# An antibody Fv against a bacterial DUF2789 family protein

Target: MITTEPTMTNLFLQLGLEESPDAITRFIHTHQLGAGVQVADAPFWNDAQRQFLAEQLKADAPWAMVVDQFNEALHADAVERRTEAEVPGSAEAVPTR

Starting Fv: VH: QVQLQESGPGLVKPSETLSLTCTVSGFPITKYSPHWVRQAPGKGLEWLGVINLFGIITYNTPFTSRLTISVDTSKNQFSLKLSSVTAADTAVYYCARGFLNIMSHWGQGTLVTVSS VL: EIVLTQSPDFQSVTPKEKVTITCRASQSVEDFLHWYQQKPDQSPKLLIKHATELRSGIPSRFSGSGSGTDFTLTINSLEAEDAATYYCQQTYESPYTFGQGTKLEIK

Here is the predicted structure of the unmutated complex.
């Protein structure tokens, strides 16, 4: 079996998603996950996408790293919200999207 | 606290290479994307380029042949090199911390003058 | 390349008045439109991200609206410290272009 190089671009191609850098960034912005929801468990996957992601989490280190990066990016709002709450004078929580 | 600071020579001769470094603190460089933006005196903001979260570099179209952006994670630094400069490249140069291309934190800016 | 056209280029305004600045994109940018404030001799400061999301620590007199191609920044009851140049920027598609800027002065 010919293995595709483990990159974010190729991950998006395997998921059947638009894979340009801008499209990846837009996807991540619009699909933020709540704390405790792992990328493979996200509600927006179909069954094939979910199975592919779950299998890549079992794969060798290169694919696991790409999926971990994706998972981290999908939780960025939670990190950004905590950082802003630590700034003196912050008045309001960032709305969840 | 998040901080970014641009450094480099303030005067560069025409046809030479402009070289700037952005030193950052208060955040892990690998979790964010450096952007470079410039502003000619009395003019608007001009986006130059970015290294995104996944290491993909994108430049503004007129700069693709002259501009190099890089990151050194061990030093927590972003760098910019612009070759073959002319007087039109005189500007204040800013580095900015981007996340999903939103530039929430900016350096103070450094003026670079291109003159004989 | 996506062009952002701001209106007006310049406006002289009285304190306490409502100010509206517009930004029109040459094609849809969805909500990937952000607003920055730049005071003289200072770095730009992010005010609003994704058209409507006010950054933490920014006064509530600032608000943003719009999606697609037409966007508005509103300053409700202008303060003297709001004298600045305002820029919109899109990040829908590289290059991440800025509008030409709108300069506000206080009468």
């Amino acid at each position: 079996m010919i293995t595709t190089e483990p990159t974010m671009t190729n991950l998006f191609l395997q998921l059947g998603l638009e894979e340009s850098p801008d499209a990846i960034t837009r996807f991540i912005h619009t699909h933020q996950l709540g704390a405790g929801v792992q990328v493979a468990d996200a509600p927006f996957w179909n069954d094939a996408q979910r199975q592919f992601l779950a299998e890549q989490l079992k794969a060798d280190a290169p694919w696991a790293m790409v999926v971990d990066q994706f998972n981290e990016a999908l939780h960025a709002d939670a990190v950004e919200r905590r950082t802003e709450a630590e700034v003196p004078g912050s008045a309001e929580a960032v709305p969840t999207r | 606290q998040v901080q970014l600071q641009e450094s480099g020579p303030g005067l560069v001769k025409p046809s030479e290479t402009l070289s700037l470094t952005c030193t950052v603190s208060g955040f892990p460089i690998t979790k964010y994307s450096p952007h470079w933006v410039r502003q000619a005196p009395g003019k608007g903001l001009e986006w130059l380029g970015v290294i995104n979260l996944f290491g993909i570099i994108t430049y503004n179209t007129p700069f693709t042949s002259r501009l190099t952006i890089s990151v050194d994670t061990s030093k927590n630094q972003f760098s910019l090199k612009l070759s073959s400069v002319t007087a039109a490249d005189t500007a204040v140069y800013y580095c900015a911390r981007g996340f999903l291309n939103i530039m929430s934190h900016w350096g103070q800016g450094t003026l670079v003058t291109v003159s004989s | 390349e996506i062009v952002l056209t701001q209106s007006p280029d310049f406006q002289s305004v009285t304190p306490k008045e409502k100010v509206t600045i517009t930004c029109r994109a040459s094609q849809s940018v969805e909500d990937f439109l952000h607003w920055y404030q730049q005071k003289p001799d200072q770095s730009p400061k992010l005010l609003i991200k994704h058209a409507t999301e006010l950054r933490s620590g920014i006064p509530s007199r600032f608000s943003g609206s719009g999606s697609g191609t037409d966007f508005t920044l509103t300053i409700n009851s202008l303060e003297a410290e709001d004298a600045a140049t305002y820029y919109c920027q899109q990040t829908y598609e590289s290059p991440y272009t800025f509008g030409q800027g709108t300069k506000l002065e206080i009468k």

The site on this DUF2789 family protein is largely helical. One stretch presents Pro21, Asp22, Ile24, Thr25, Arg26, Ile28 and His29, another runs from Gln69 to Glu84, and Met8 adds nonpolar surface. Numbering is sequential along each chain.

In the starting complex, heavy-chain Phe54, Ile56, Phe99 and Leu100 make nonpolar contacts, while heavy-chain Lys31 pairs with target Glu72. The light chain meets target Asp22, Arg26 and His29 and reaches toward the C-terminal tail. All the complexes described here are models, and the binding outcomes are predicted from them, not measured.

## Heavy-chain F54V

Each mutant is compared with its parent, the best design so far. Against the starting Fv, F54V has lower predicted affinity. Phe54, in CDR-H2, spans target Met8, Ile24, Ile28 and Gln69. Valine retains Met8 and Gln69 but reaches neither isoleucine. A new backbone hydrogen bond to Gln69 and a contact between heavy-chain Phe99 and target Asp77 apparently do not repay the lost packing, and Phe54 stays.

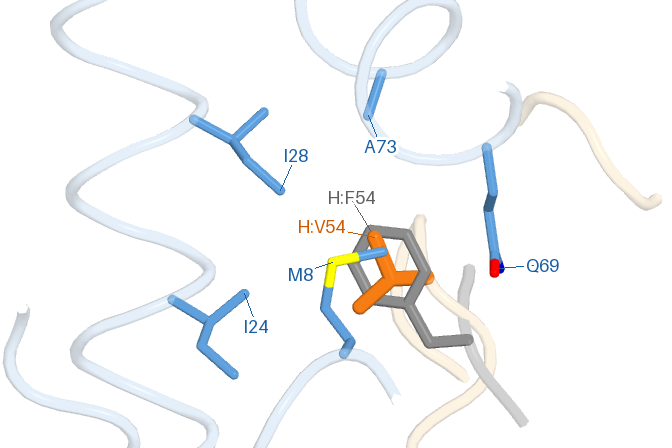
Heavy-chain F54V, with the old side chain in gray, the new one in orange, and target residues including Met8, Ile24, Ile28 and Gln69 in blue. These views use one predicted model apiece and draw its polar contacts as dashes; a bond that most other predictions lack is treated as absent in the text.

## Light-chain Y92M

In CDR-L3, Y92M is predicted to be harmful. Tyr92 lies against target Arg26 and also makes a backbone hydrogen bond with it. The mutant cannot be placed reliably on the target, so its contacts are unknown. A flat ring plausibly supports the arginine better than flexible methionine does.

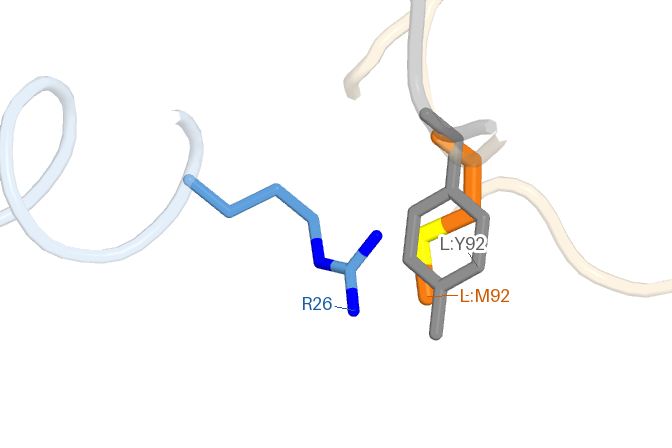
Light-chain Y92M beside target Arg26.

## Light-chain H50L

H50L, in CDR-L2, is predicted to be neutral. His50 both contacts and hydrogen-bonds to target His29, whereas leucine only grazes it. That interaction seems to add little net stability, perhaps because water can satisfy the same groups. The parent is retained.

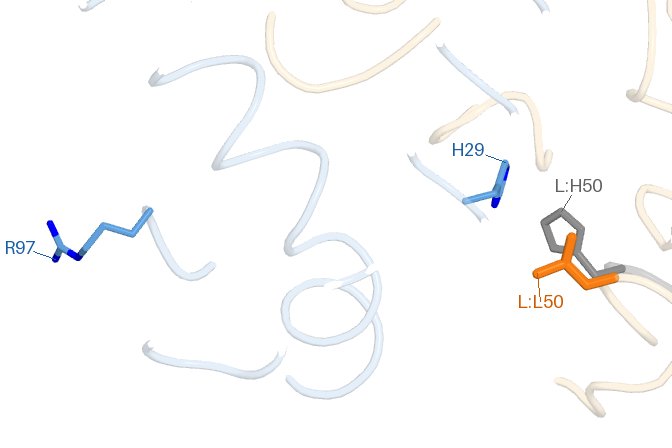
Light-chain H50L with target His29 and Arg97.

## Heavy-chain N52F

The modelled interface improves with N52F in CDR-H2. Asn52 scarcely reaches target Pro21, but phenylalanine rests against it. Heavy-chain Phe54 also gains Pro21 while giving up target Ile28, and light-chain Tyr96 settles against target Asp22.

Proline's nonpolar ring is a good partner for an aromatic face, and enclosing it more fully is a likely source of the gain. The N52F mutant becomes the parent.

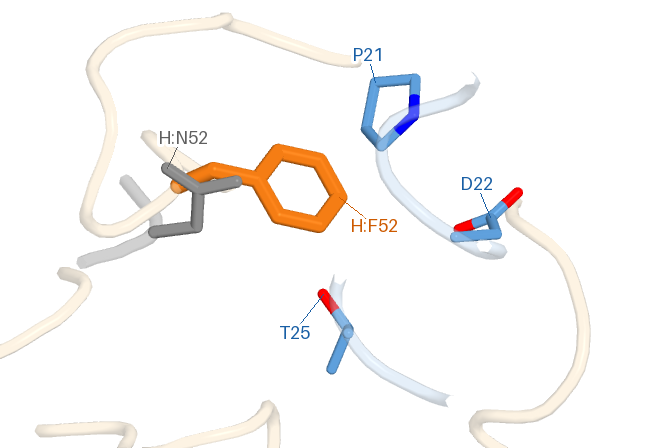
Heavy-chain N52F near target Pro21, Asp22 and Thr25.

## Light-chain D31G

D31G in CDR-L1 brings a large predicted loss. Asp31 pairs with target Arg97 in the starting complex, but in the present parent it merely brushes His29, and glycine makes no lasting contact. The Fv shifts, losing the salt bridge from light-chain Lys49 to target Glu80 and the packing of light-chain Tyr96 against target Asp22.

The direct contact is too slight to explain the loss. Glycine's backbone freedom may instead unsettle the loop.

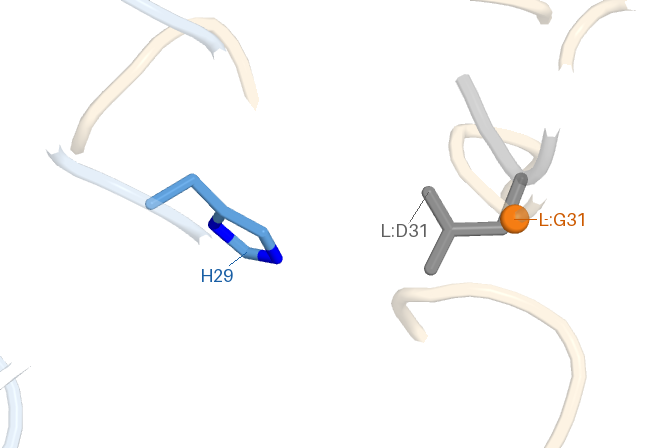
Light-chain D31G beside target His29.

## Heavy-chain F52V

Predicted affinity is much lower with F52V. The parent's ring covers target Pro21, while the mutant yields no dependable binding geometry. Of asparagine, valine and phenylalanine, the aromatic residue fares best here. Nonpolar character alone therefore seems insufficient, and the short, branched valine may lack the necessary reach or shape.

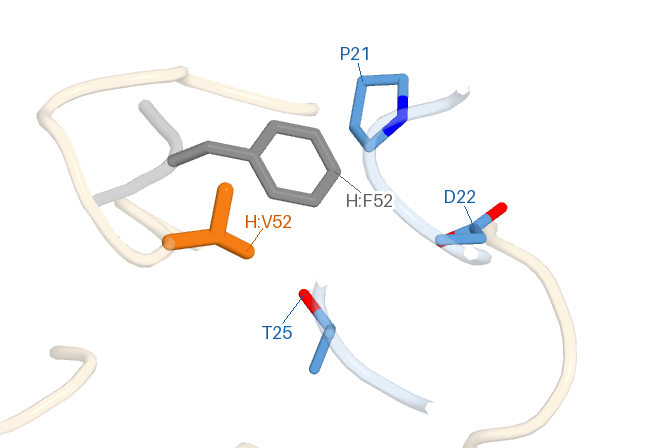
Heavy-chain F52V with target Pro21, Asp22 and Thr25.

## Light-chain Y96K

Y96K in CDR-L3 is predicted to be deleterious. Tyr96 hydrogen-bonds to target Asp22 and lies against it. Lysine could in principle pair with that carboxylate, yet it finds no stable partner on the target. The Fv moves, and light-chain Lys49 loses its salt bridge to target Glu80. Tyrosine's rigid ring probably positions a hydrogen-bond donor in a way that lysine's flexible chain cannot.

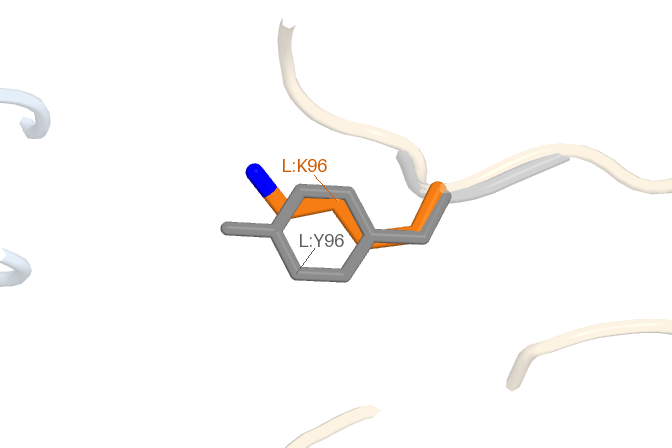
Light-chain Y96K, with the parent laid onto the mutant's pose and no target residue near enough to draw.

## Light-chain E53Y

With E53Y in CDR-L2, the modelled interface deteriorates. Glu53 has no persistent target contact in this parent, and tyrosine only skims target Ser90. The Fv repositions, and heavy-chain Leu53 loses a backbone hydrogen bond to target Gln69. The cost appears to be indirect, since the local contacts do not account for it.

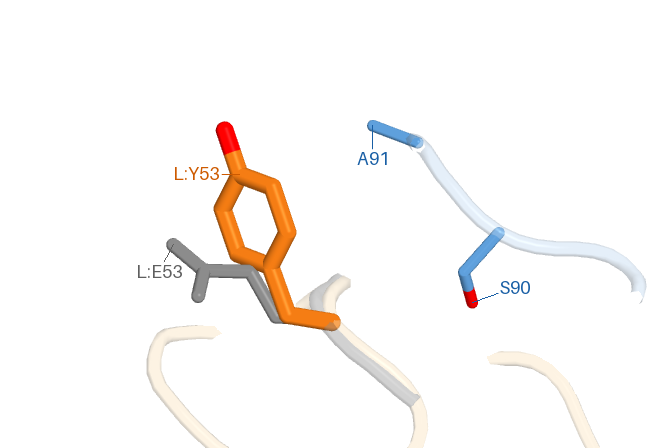
Light-chain E53Y near target Ser90 and Ala91, with the parent laid onto the mutant's pose.

## Heavy-chain L100S

L100S in CDR-H3 is predicted to be very harmful. Leu100 sits against target Thr25, Ile28 and His29, which are neighbors on one helical face. With serine, the model settles on no credible complex. A small polar side chain would leave this patch poorly covered, which suggests that the leucine is an anchor.

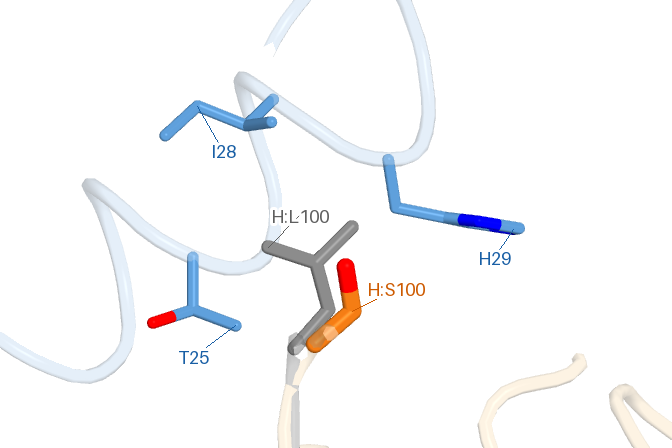
Heavy-chain L100S laid onto the parent's pose, with target Thr25, Ile28 and His29.

## Light-chain F32Q

A large predicted loss follows F32Q in CDR-L1. Phe32 lies across target Arg26 and His29, and the mutant's placement is uncertain. Both target side chains have planar groups that suit an aromatic neighbor. Glutamine, being more polar and flexible, probably cannot supply the same broad surface.

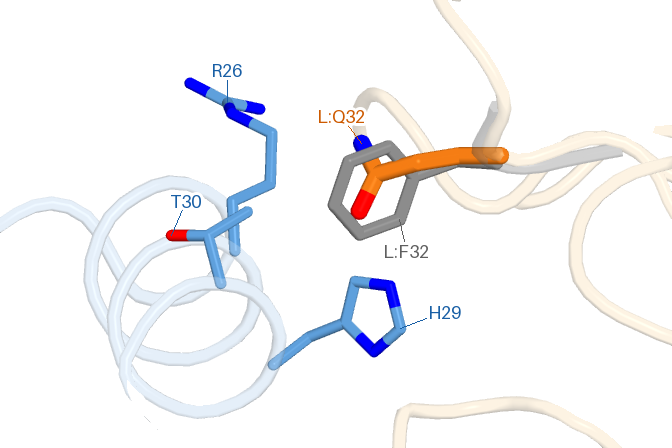
Light-chain F32Q laid onto the parent's pose, with target Arg26, His29 and Thr30.

## Light-chain S94R

S94R in CDR-L3 lowers predicted affinity sharply. Ser94 holds target Asp22 through both backbone and side-chain hydrogen bonds. Arginine offers a complementary charge, but no reliable bound arrangement emerges. Its length may be hard to accommodate where the loop approaches the target so closely.

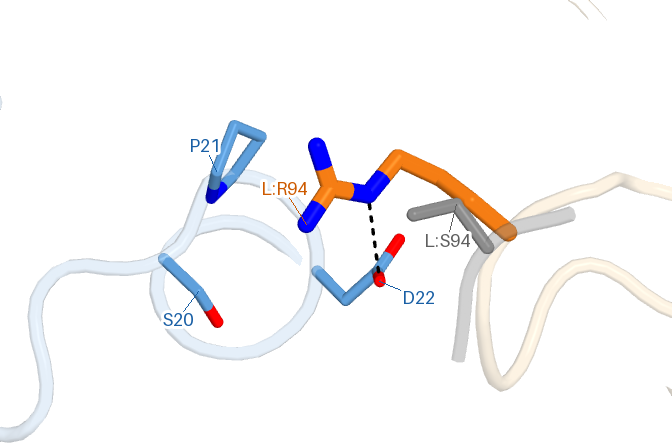
Light-chain S94R beside target Ser20, Pro21 and Asp22.

## Heavy-chain N101T

N101T in CDR-H3 is predicted to be beneficial. Asn101 has only a glancing contact with target Thr25, whereas threonine packs against it and hydrogen-bonds to target His29. The Fv shifts, bringing heavy-chain Phe52 and Phe54 onto Thr25 and heavy-chain Leu53 onto target Gln69. In exchange, Phe54 leaves target Pro21, light-chain His50 loses its hydrogen bond to His29, and light-chain Tyr96 loses its packing against target Asp22.

Closer packing around Thr25 plausibly outweighs these losses. The parent is now heavy-chain N52F/N101T.

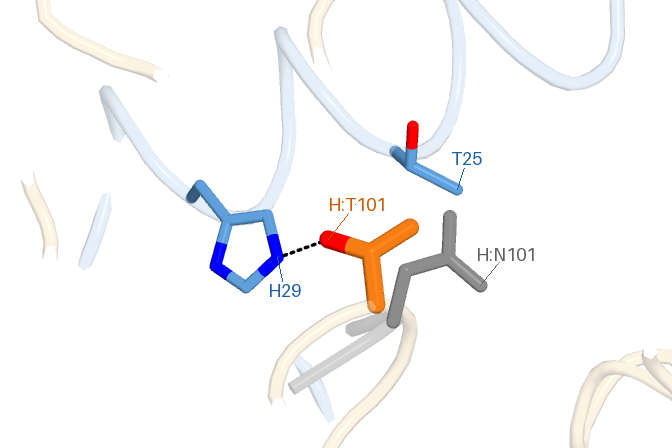
Heavy-chain N101T with target Thr25 and His29.

## Heavy-chain L100I

The modelled interface deteriorates greatly with L100I. Isoleucine keeps target Thr25 and His29 but misses Ile28, and heavy-chain Phe99 loses a contact with His29. Leucine and isoleucine have the same volume, but isoleucine branches nearer the backbone. Together with the serine mutant, this suggests that the position needs leucine's shape as well as its hydrophobicity.

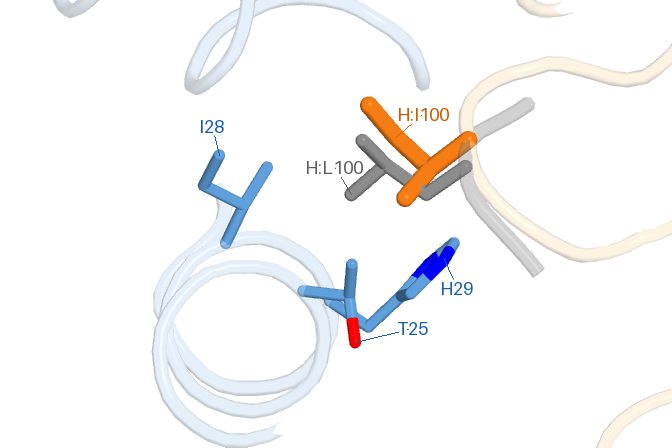
Heavy-chain L100I with target Thr25, Ile28 and His29.

## Heavy-chain L53F

Predicted affinity is higher with L53F in CDR-H2. Leu53 meets target Gln69 through packing and a backbone hydrogen bond. Phenylalanine instead engages target Met8, Ile28 and Ala73, three nonpolar residues from separate stretches of the chain. Heavy-chain Phe54 regains target Pro21, although it and Phe52 leave Thr25, and heavy-chain Thr101 loses its hydrogen bond to target His29.

Covering this nonpolar cluster appears to be worth more than the surrendered contacts. Heavy-chain N52F/L53F/N101T becomes the parent.

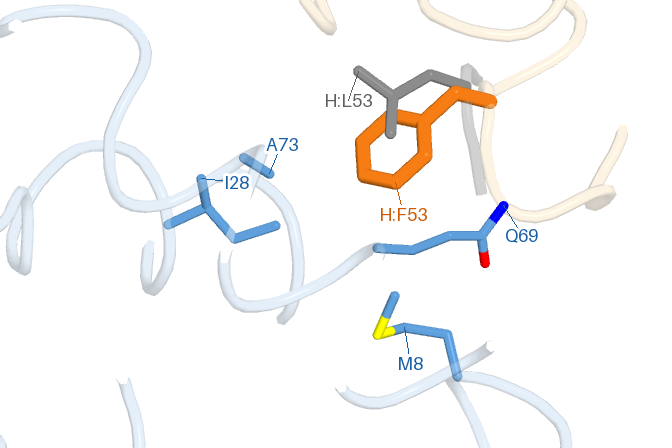
Heavy-chain L53F among target Met8, Ile28, Gln69 and Ala73.

## Light-chain Y96R

Y96R is predicted to be strongly deleterious. Tyrosine's hydrogen bond to target Asp22 becomes a salt bridge. Meanwhile heavy-chain Phe53 trades target Met8 for packing and a backbone hydrogen bond at Gln69, and heavy-chain Phe52 gains target Thr25.

Both lysine and arginine thus fare worse than tyrosine, with or without an ion pair. Stripping water from a positive charge here may cost more than the aspartate returns, and both mutations remove the ring.

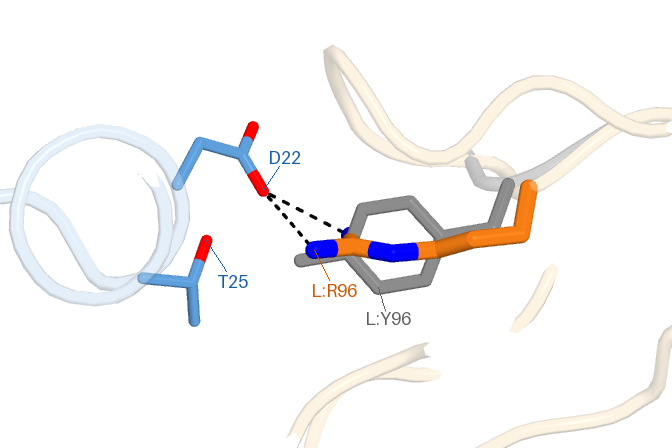
Light-chain Y96R near target Asp22 and Thr25.

## Light-chain S56F

S56F in CDR-L2 leaves predicted affinity about the same. Ser56 touches target Glu84, and phenylalanine extends the contact to Val87. Heavy-chain Phe52 and Phe54 also gain target Thr25, and heavy-chain Phe53 gains Gln69. Extra surface at the edge of the site seems to be worth little, possibly because that region is exposed or mobile. The mutation is not kept.

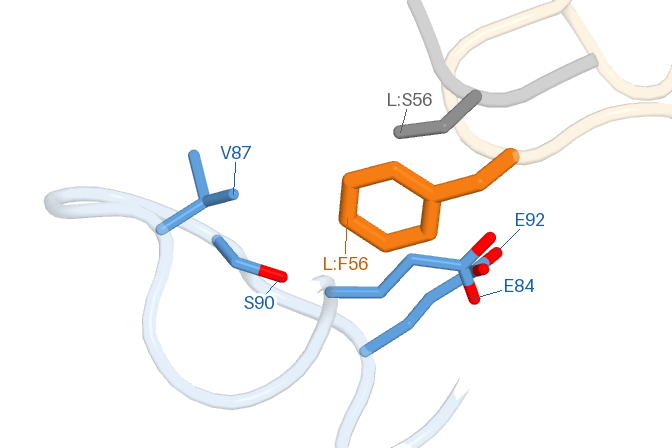
Light-chain S56F with target Glu84, Val87, Ser90 and Glu92.

## Light-chain S94I

For S94I the result is a predicted loss. Isoleucine preserves the backbone hydrogen bond to target Asp22 but replaces the hydroxyl's bond with simple packing, and light-chain Tyr96 loses its own bond to that residue. Heavy-chain Phe52 and Phe54 gain target Thr25, while Phe54 leaves Pro21. The carboxylate is probably left short of donors. With the arginine mutant, this points to a small polar residue at position 94.

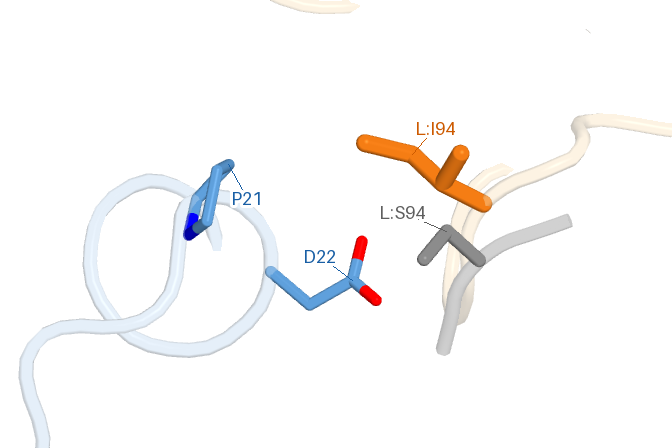
Light-chain S94I beside target Pro21 and Asp22.

## Light-chain E93S

E93S in CDR-L3 is predicted to be harmless, though without benefit. Glutamate and serine alike make only marginal contact with target Asp22 and Arg26. Heavy-chain Phe52 and Phe54 again pick up target Thr25, to no evident effect. Unlike its two neighbors, this side chain seems to contribute little, and the parent stands.

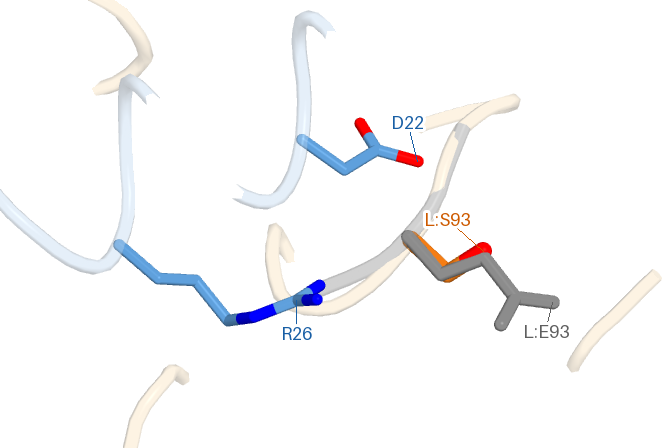
Light-chain E93S near target Asp22 and Arg26.

## The resulting Fv and what the target favors

The best design is heavy-chain N52F/L53F/N101T with the light chain unchanged. Its predicted affinity is far higher than that of the starting Fv, and its interface is modelled with confidence.

Final Fv: VH: QVQLQESGPGLVKPSETLSLTCTVSGFPITKYSPHWVRQAPGKGLEWLGVIFFFGIITYNTPFTSRLTISVDTSKNQFSLKLSSVTAADTAVYYCARGFLTIMSHWGQGTLVTVSS VL: EIVLTQSPDFQSVTPKEKVTITCRASQSVEDFLHWYQQKPDQSPKLLIKHATELRSGIPSRFSGSGSGTDFTLTINSLEAEDAATYYCQQTYESPYTFGQGTKLEIK

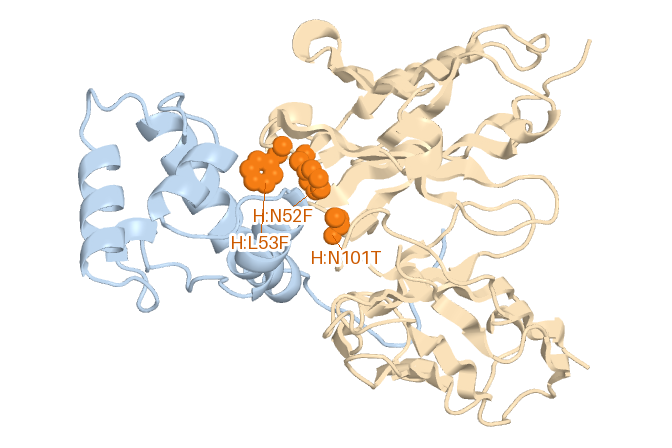
The final complex, with the target in pale blue, the Fv in pale orange and the side chains of heavy-chain N52F/L53F/N101T as orange spheres.

In the heavy chain, the predictions favor an aromatic CDR-H2: Phe52 over target Pro21, Phe53 across Met8, Ile28 and Ala73, and Phe54 against Met8, Pro21 and Ile24. In CDR-H3 they favor leucine at 100, fitted to target Thr25 and Ile28, and threonine over asparagine at 101, although its hydrogen bond does not persist. Heavy-chain Ile56 and Phe99 add packing, and heavy-chain Lys31 and light-chain Lys49 pair with target Glu72 and Glu80, but these four positions are untested.

In the light chain, the predictions favor rings at 32 and 92 against target Arg26, and the neutral hydroxyls of Ser94 and Tyr96 at target Asp22. Light-chain positions 50, 56 and 93 each tolerate the one substitution tried, whereas D31G and E53Y carry predicted costs despite little direct contact. The changes to avoid are shrinking or reshaping the nonpolar anchors and replacing the hydroxyls around Asp22 with positive charge or hydrophobic bulk.